# Editing a nanobody against the easA carrier domain

The target is the carrier domain of the nonribosomal peptide synthetase easA from Emericella nidulans.

Target sequence: TNNEVVEKDIREICAEVLRRPVGKIKLDKSFIAQGGDSLLAIKLMARCGEAGYTITINDMLQATSIRELCQSVKLAE

Starting nanobody, numbered sequentially along the chain: QVQLVESGGGLVQAGGSLRLSCAASGSLSSNSLQGWYRQAPGKQRELVAVINSGGNARYADSVEGRSTISSDNAKNTVYLQLSSLKPEDTAVYYCNAVEYDPSRGYDATEYWGQGTQVTVSS

This is the structural model for those sequences.
């Protein structure tokens, strides 16, 4: 359930950053493969931080999919 | 301030290969992203590839499997190797770099080169 909640939240944030419906965000693709770029990646990192999820730019580039990225997320206190 | 200068563009036949270079006037911080974008006539500029200071790279779907981005830190240079080129790869290719503050997440400084033309003939 914790992993499912993280995936749902990150998917929604990705949708907001990419300005796409959440249903169009594929969990099996990377952020970059779905229209992300350098500035949008930085925005994603910031928006996730505001929601209590810590991800880094390095995490985003290493992850081959949004699902994999979610596995690297750290919860802020 | 960092200046970026692209080179390596030109005319190439379909199926061919080309290596683009982006020389930076100085070192970028470890909190940086470098990349290549392209813009074809009448189209929006699109990301081609991005690489971080640690060498981790990601590619747009349109060039996945046909491109490699790499860096030579000693020369402050990033390369984009393009292979299996198609006429639709014809565009001006721009080098980009972004420095950001990881503690704030939204303060970023962006640098762009002037662009280099790649033309792929059929």
């Amino acid at each position: 359930t914790n992993n499912e909640v993280v995936e749902k939240d990150i998917r929604e944030i990705c949708a907001e950053v990419l300005r796409r419906p959440v249903g169009k965000i594929k969990l099996d693709k990377s952020f970059i493969a779905q229209g992300g770029d350098s500035l949008l990646a930085i925005k994603l990192m910031a928006r996730c931080g505001e929601a209590g999820y810590t991800i880094t730019i390095n995490d985003m580039l290493q992850a081959t999919s949004i699902r994999e990225l979610c596995q690297s997320v750290k919860l802020a206190e | 301030q960092v200046q970026l200068v692209e080179s390596g563009g030109g005319l190439v036949q379909a199926g061919g290969s080309l290596r683009l270079s982006c020389a930076a006037s100085g070192s970028l911080s470890s909190n940086s992203l470098q990349g290549w974008y392209r813009q074809a006539p009448g189209k929006q500029r699109e990301l081609v590839a991005v690489i971080n200071s640690g060498g981790n790279a990601r590619y747009a779907d349109s060039v996945e499997g046909r491109s490699t981005i790499s860096s030579d830190n000693a020369k402050n240079t990033v390369y984009l190797q393009l292979s299996s080129l198609k006429p639709e790869d014809t565009a001006v290719y721009y080098c980009n770099a972004v420095e950001y503050d990881p503690s704030r997440g939204y303060d970023a400084t962006e640098y762009w080169g002037q662009g280099t033309q790649v033309t792929v003939s059929s």

All structures and binding effects here are computed predictions, and experiments might show something different.

## CDR3 and its neighbors

Do the binder edits L33→K and G105→E reduce affinity? L33, in CDR1, rests against target S38 and I57, while G105, in CDR3, grazes target I42 and A46. Yes, predicted affinity falls sharply, and no reliable pose emerges. Charges may be unwelcome beside these mostly nonpolar residues.

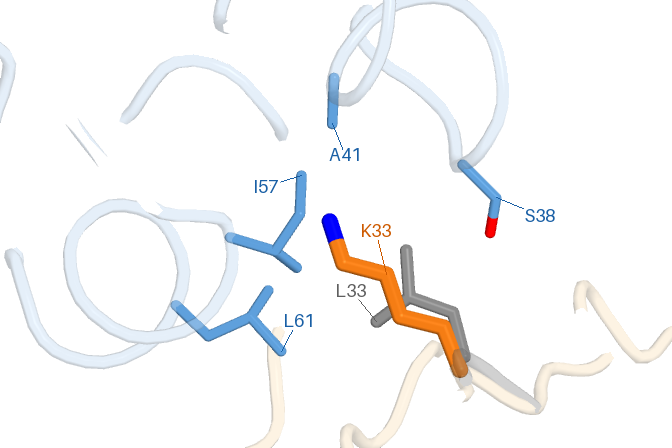
L33→K overlaid on the earlier pose near target S38, A41, I57 and L61, with the old side chain gray, the new one orange and target residues blue. These views use one predicted model apiece and draw its polar contacts as dashes; the text follows the consensus of the predictions, so the two can differ.

Would skipping V50→Y, V98→R and Y100→A mean missing a better binder? V50 touches target I32, V98 touches target L39, and Y100 covers target I42, M45 and I57. No, predicted binding declines steeply, leaving the placement uncertain. Losing the ring could uncover a hydrophobic patch, though either enlarged side chain might also interfere.

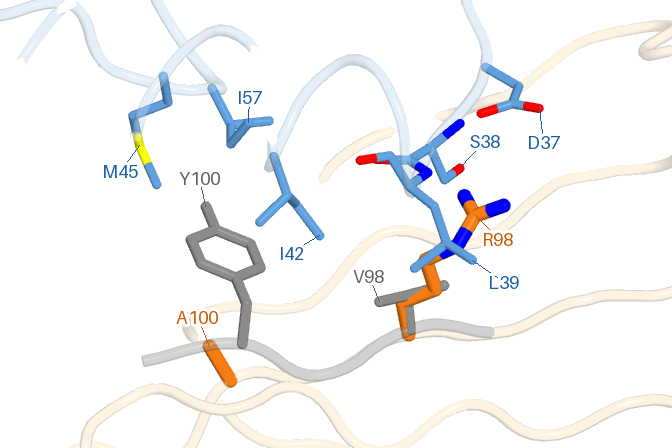
V98→R and Y100→A overlaid on the earlier pose near target L39, I42, M45 and I57.

Which way does binding move with N52→Q, Y100→E and Y106→K? N52 hydrogen-bonds to target N58 and touches target L61, Y100 covers its patch, and Y106 brushes target I42. Far downward, in the prediction, with no dependable pose. Two charges replacing aromatic rings probably suit this greasy surface poorly.

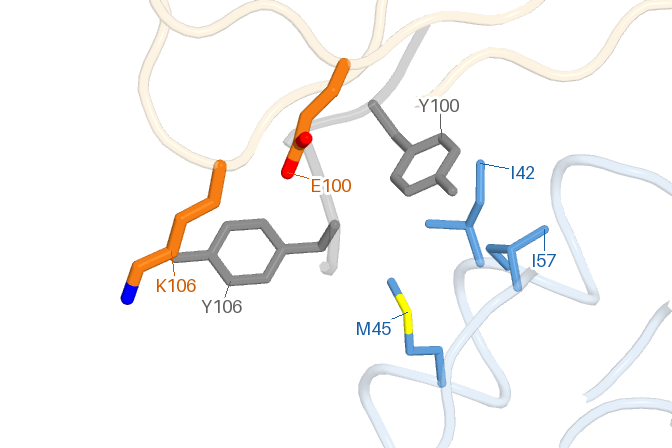
Y100→E and Y106→K overlaid on the earlier pose near target I42, M45 and I57.

Do Y100→S and G105→D weaken binding? Both original residues face target I42, with Y100 making the fuller contact. Yes, predicted affinity drops greatly, and the pose is unresolved. Small polar side chains would likely cover this patch badly.

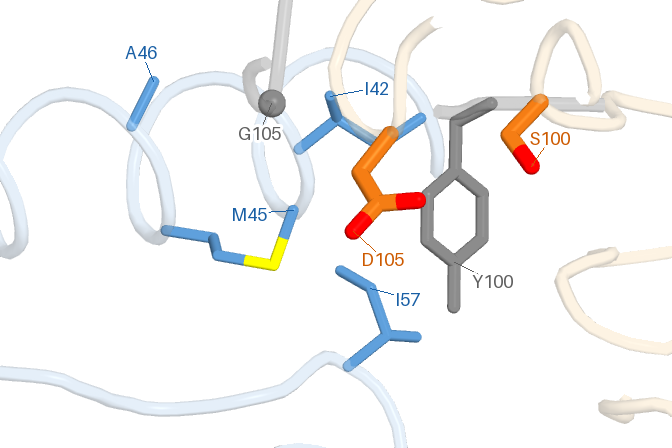
Y100→S and G105→D overlaid on the earlier pose near target I42, M45, A46 and I57.

## CDR2 and the surrounding loops

Would we miss anything by passing over G54→N and Y59→P? G54 has no steady partner, and Y59 only skims target I32 and A33. Yes, predicted binding improves, and this becomes the best design so far.

Neither new residue holds a steady contact. Elsewhere, binder R58 gains a hydrogen bond to target S30 and binder Y106 settles against target M45, while binder N52 loses its hydrogen bond and some packing on target I32 and A33 disappears. The benefit may be indirect, through loop shape.

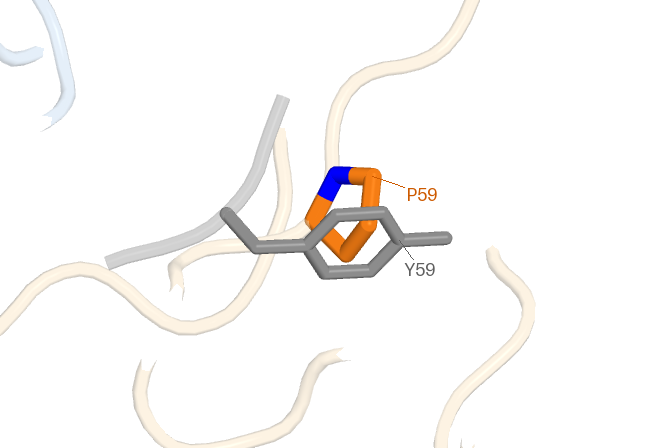
Y59→P, with no target residue close enough to draw.

Where do L33→F, N52→E and R58→L take binding? L33 now touches target S38, I42 and I57, and N52 touches target L61. R58 hydrogen-bonds to target S30 and the backbone of target L61 and A63. Predicted binding goes far down, without a trustworthy pose. Leucine's side chain cannot make those bonds, which may be part of the cost.

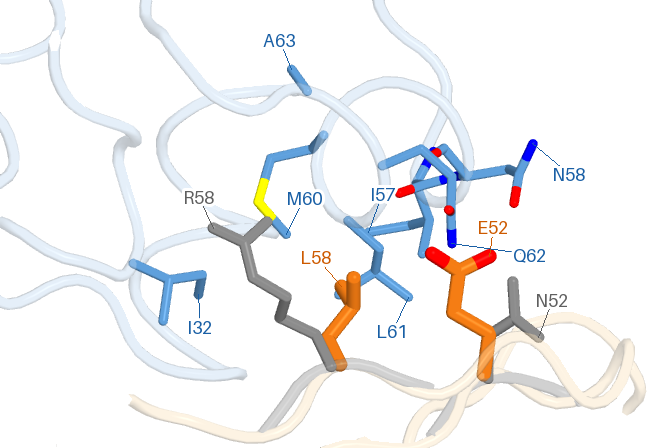
R58→L and N52→E overlaid on the earlier pose near target I32, N58, L61 and A63.

Do V98→I, G105→E and A108→L lower affinity? The old contacts are all faint: V98 with target S38, L39 and I42, G105 with target A46, and A108 with target L39. Yes, predicted affinity is much lower.

All three new side chains pack more fully, but E105 lands near target E50, and the binder loses its bond to target S30 and its Y106 contact with target M45. Repulsion between the glutamates may outweigh the added packing.

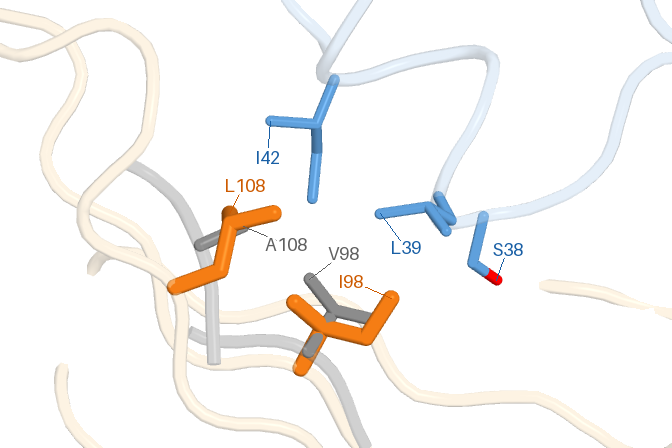
V98→I and A108→L beside target S38, L39 and I42.

Would leaving out A57→M cost us a better binder? Binder A57 only grazes target Q62. No, predicted binding is about the same, and the edit is not kept. Methionine makes equally little contact.

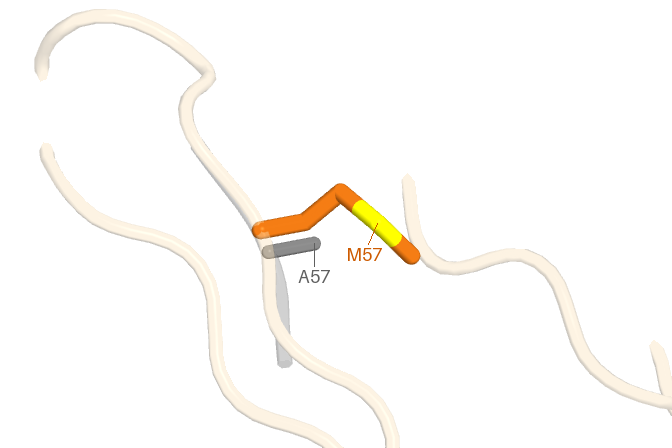
A57→M, with no target residue near enough to show.

## The surface around target I42, I57 and L61

How does binding respond to L33→Y and Y100→F? Both original residues lie against target I42 and I57, and L33 also meets target S38. Predicted binding falls a long way, with no convincing pose. A ring may crowd position 33, or the hydroxyl of Y100 may matter; this trial cannot separate the two.

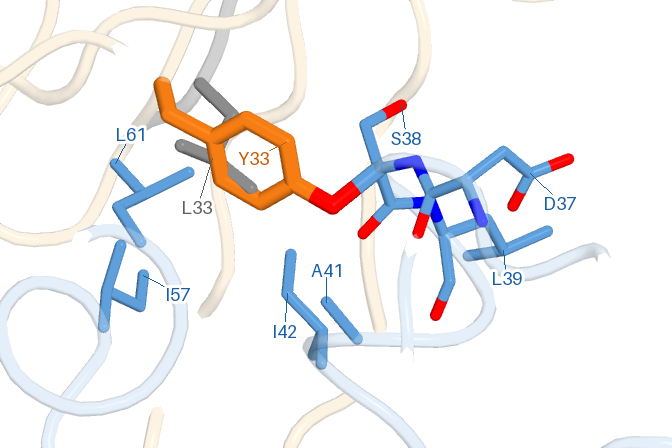
L33→Y near target S38, I42, I57 and L61.

Do N52→D, N96→D and Y100→R reduce affinity? N52 touches target L61, N96 brushes target S38, and Y100 spans target I42 and I57. Yes, by a wide predicted margin.

D96 gains a hydrogen bond to target S38 and D52 adds contact with target I57, but R100 keeps only target I42. The new bond probably cannot repay putting charges against hydrophobic residues.

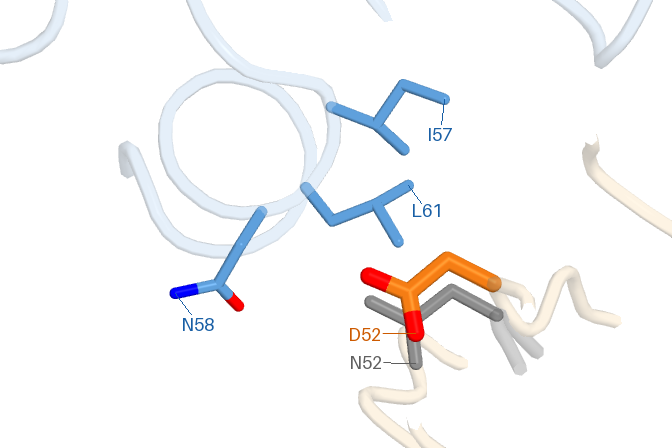
N52→D beside target I57, N58 and L61.

Is a better binder lost if we discard N52→Q, R58→I and Y100→I? N52 and R58 both meet target L61, R58 also bonds to target S30 and A63, and Y100 spans the two target isoleucines. No, predicted binding is far poorer and the placement unclear. Removing hydrogen bonds and a broad ring together may weaken both ends of the interface.

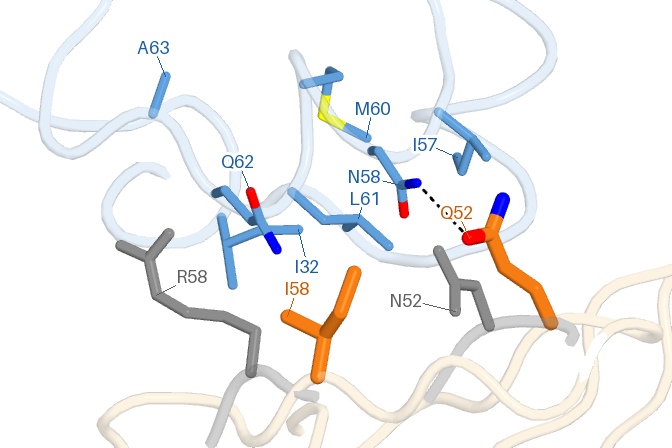
R58→I and N52→Q near target I32, N58, L61 and A63.

Which direction does binding take with V50→S and Y100→I? V50 currently rests on target L61, and Y100 on target I42 and I57. Steeply downward, by prediction, and no pose is convincing. Both edits shrink the side chain, plausibly leaving nonpolar surface uncovered.

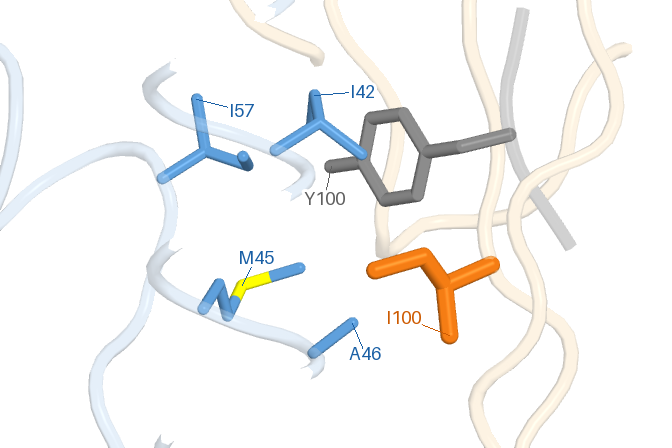
Y100→I near target I42, M45, A46 and I57.

## The target segment from N58 to A63

Do N56→L, R58→Q and A108→V weaken binding? N56 skims target N58, L61 and Q62, R58 bonds to target S30, L61 and A63, and A108 grazes target L39. No, predicted affinity increases, making this the best design so far.

L56 packs against all three of its neighbors, and V108 against target L39 and I42. Q58 keeps arginine's hydrogen bonds, adds one to the backbone of target M60, and packs on target I32 and L61. An amide both donates and accepts hydrogen bonds, which may suit this exposed backbone. Binder N52 and N54 also bond to target N58, and binder D61 forms a salt bridge with target K29. The gain cannot be assigned to one edit.

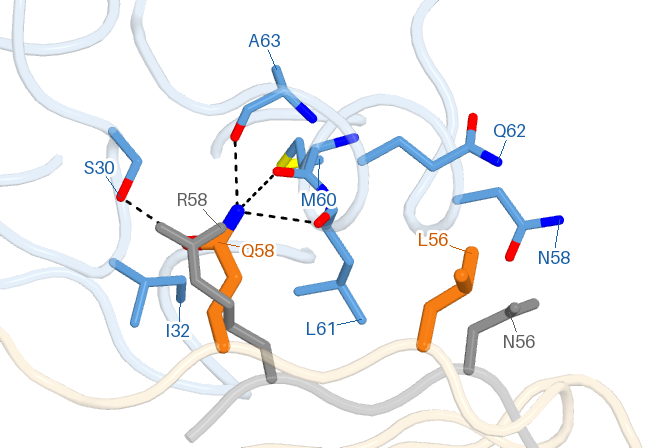
R58→Q and N56→L beside target S30, I32, N58, M60, L61, Q62 and A63.

Would dropping A57→W mean missing an improvement? Binder A57 has only a glancing contact with target L61. Yes, predicted binding is better, and the edit joins the best design so far. Tryptophan's contact is just as faint, so the contacts do not explain the gain.

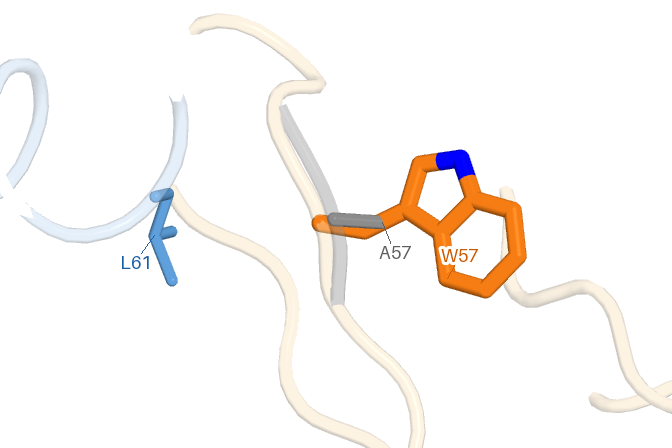
A57→W beside target L61.

Where does binding go with N52→A, N54→G and Q58→R? Both asparagines hydrogen-bond to target N58, while Q58 bonds to target S30 and three backbone positions. Downward, the prediction says. Both bonds to target N58 vanish, R58 misses target S30 and M60, and the salt bridge is lost. The thinner polar network is the likely cause.

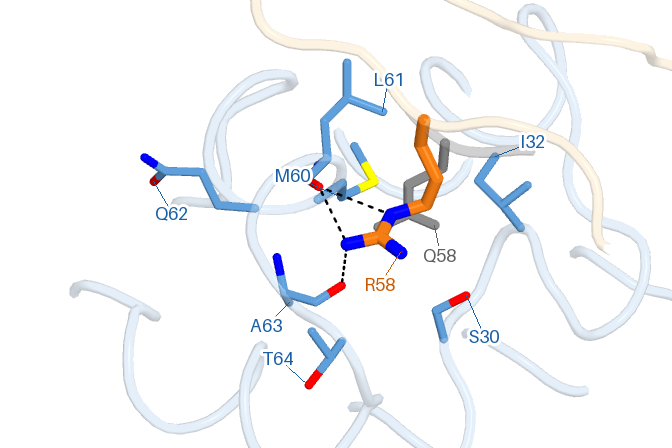
Q58→R beside target S30, I32, M60, L61 and A63.

Does Q58→G alone reduce affinity? Q58 packs on target I32 and L61 and bonds to target S30 and the backbone of target M60, L61 and A63. Yes, predicted affinity decreases greatly. Glycine holds no steady contact, the pose shifts, and the N54 hydrogen bond and D61 salt bridge go too. This single edit suggests that the glutamine anchors the binder.

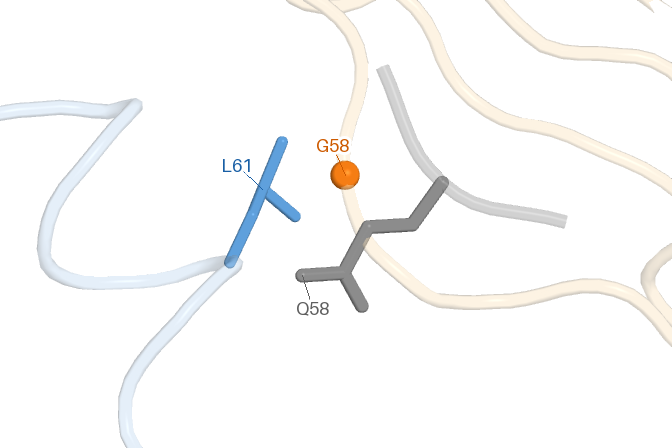
Q58→G near target L61, with the old binder overlaid on the new pose.

## The CDR2 and CDR3 sides of the site

Would omitting L56→F, P59→S and Y106→R forfeit a better binder? L56 lies on target N58, L61 and Q62, P59 brushes target I32, and Y106 covers target I42, M45 and A46. No, predicted binding is far worse. The binder docks differently, with F56 on target L39 and I42, and R106 on target T64. Disturbing both sides at once may undo the original fit.

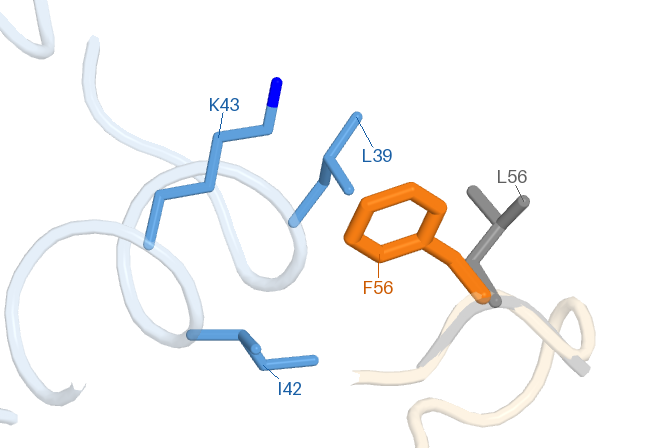
L56→F near target L39, I42 and K43, with the old binder overlaid on the new pose.

Which way do N54→L, Y100→L and Y106→F move binding? N54 bonds to target N58, and both tyrosines cover target I42 and M45, with Y100 also reaching target I57. Far downward, as modelled. L54 packs without hydrogen bonding, L100 loses target I57, and F106 has no steady contact. Hydrophobicity alone seems insufficient without the right reach and polar groups.

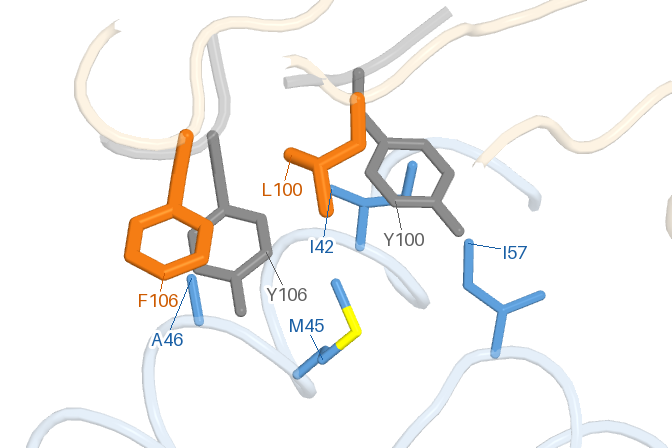
Y100→L and Y106→F near target I42, M45, A46 and I57.

## What this target wants from a binder

The best design overall carries G54→N, N56→L, A57→W, R58→Q, Y59→P and A108→V. Its modelled interface is confident, and its predicted binding is far better than the start's.

Final sequence: QVQLVESGGGLVQAGGSLRLSCAASGSLSSNSLQGWYRQAPGKQRELVAVINSNGLWQPADSVEGRSTISSDNAKNTVYLQLSSLKPEDTAVYYCNAVEYDPSRGYDVTEYWGQGTQVTVSS

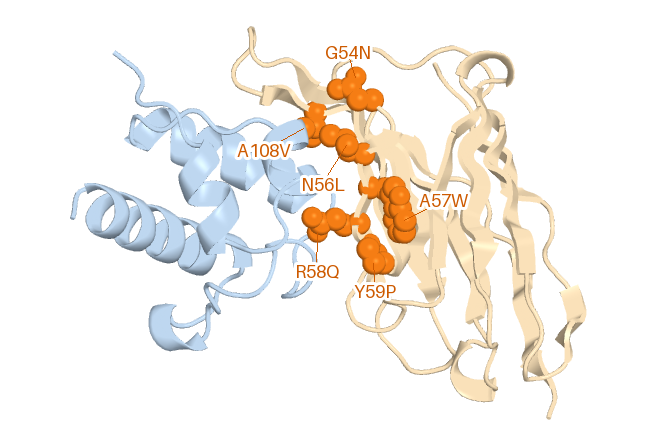
The final complex, with the target pale blue, the binder pale orange and side chains changed from the start as orange spheres.

The predictions favor covering target L39, I42, M45, A46 and I57 with nonpolar and aromatic side chains: binder L33, V98, Y100, Y106 and V108. Every trial replacing L33, Y100 or Y106 fares far worse, although none changes them alone.

In CDR2, they favor glutamine at 58 to bond with target S30 and the nearby backbone, asparagines at 52 and 54 for target N58, and hydrophobic packing from V50 and L56. Tryptophan at 57 helps for reasons the contacts leave open. From the framework, Y37 and L47 meet target D37, and D61 pairs with target K29.

They argue against charges on the hydrophobic patch, acidic residues at binder position 105 near target E50, rings at position 33, and giving up the hydrogen bonds at position 58.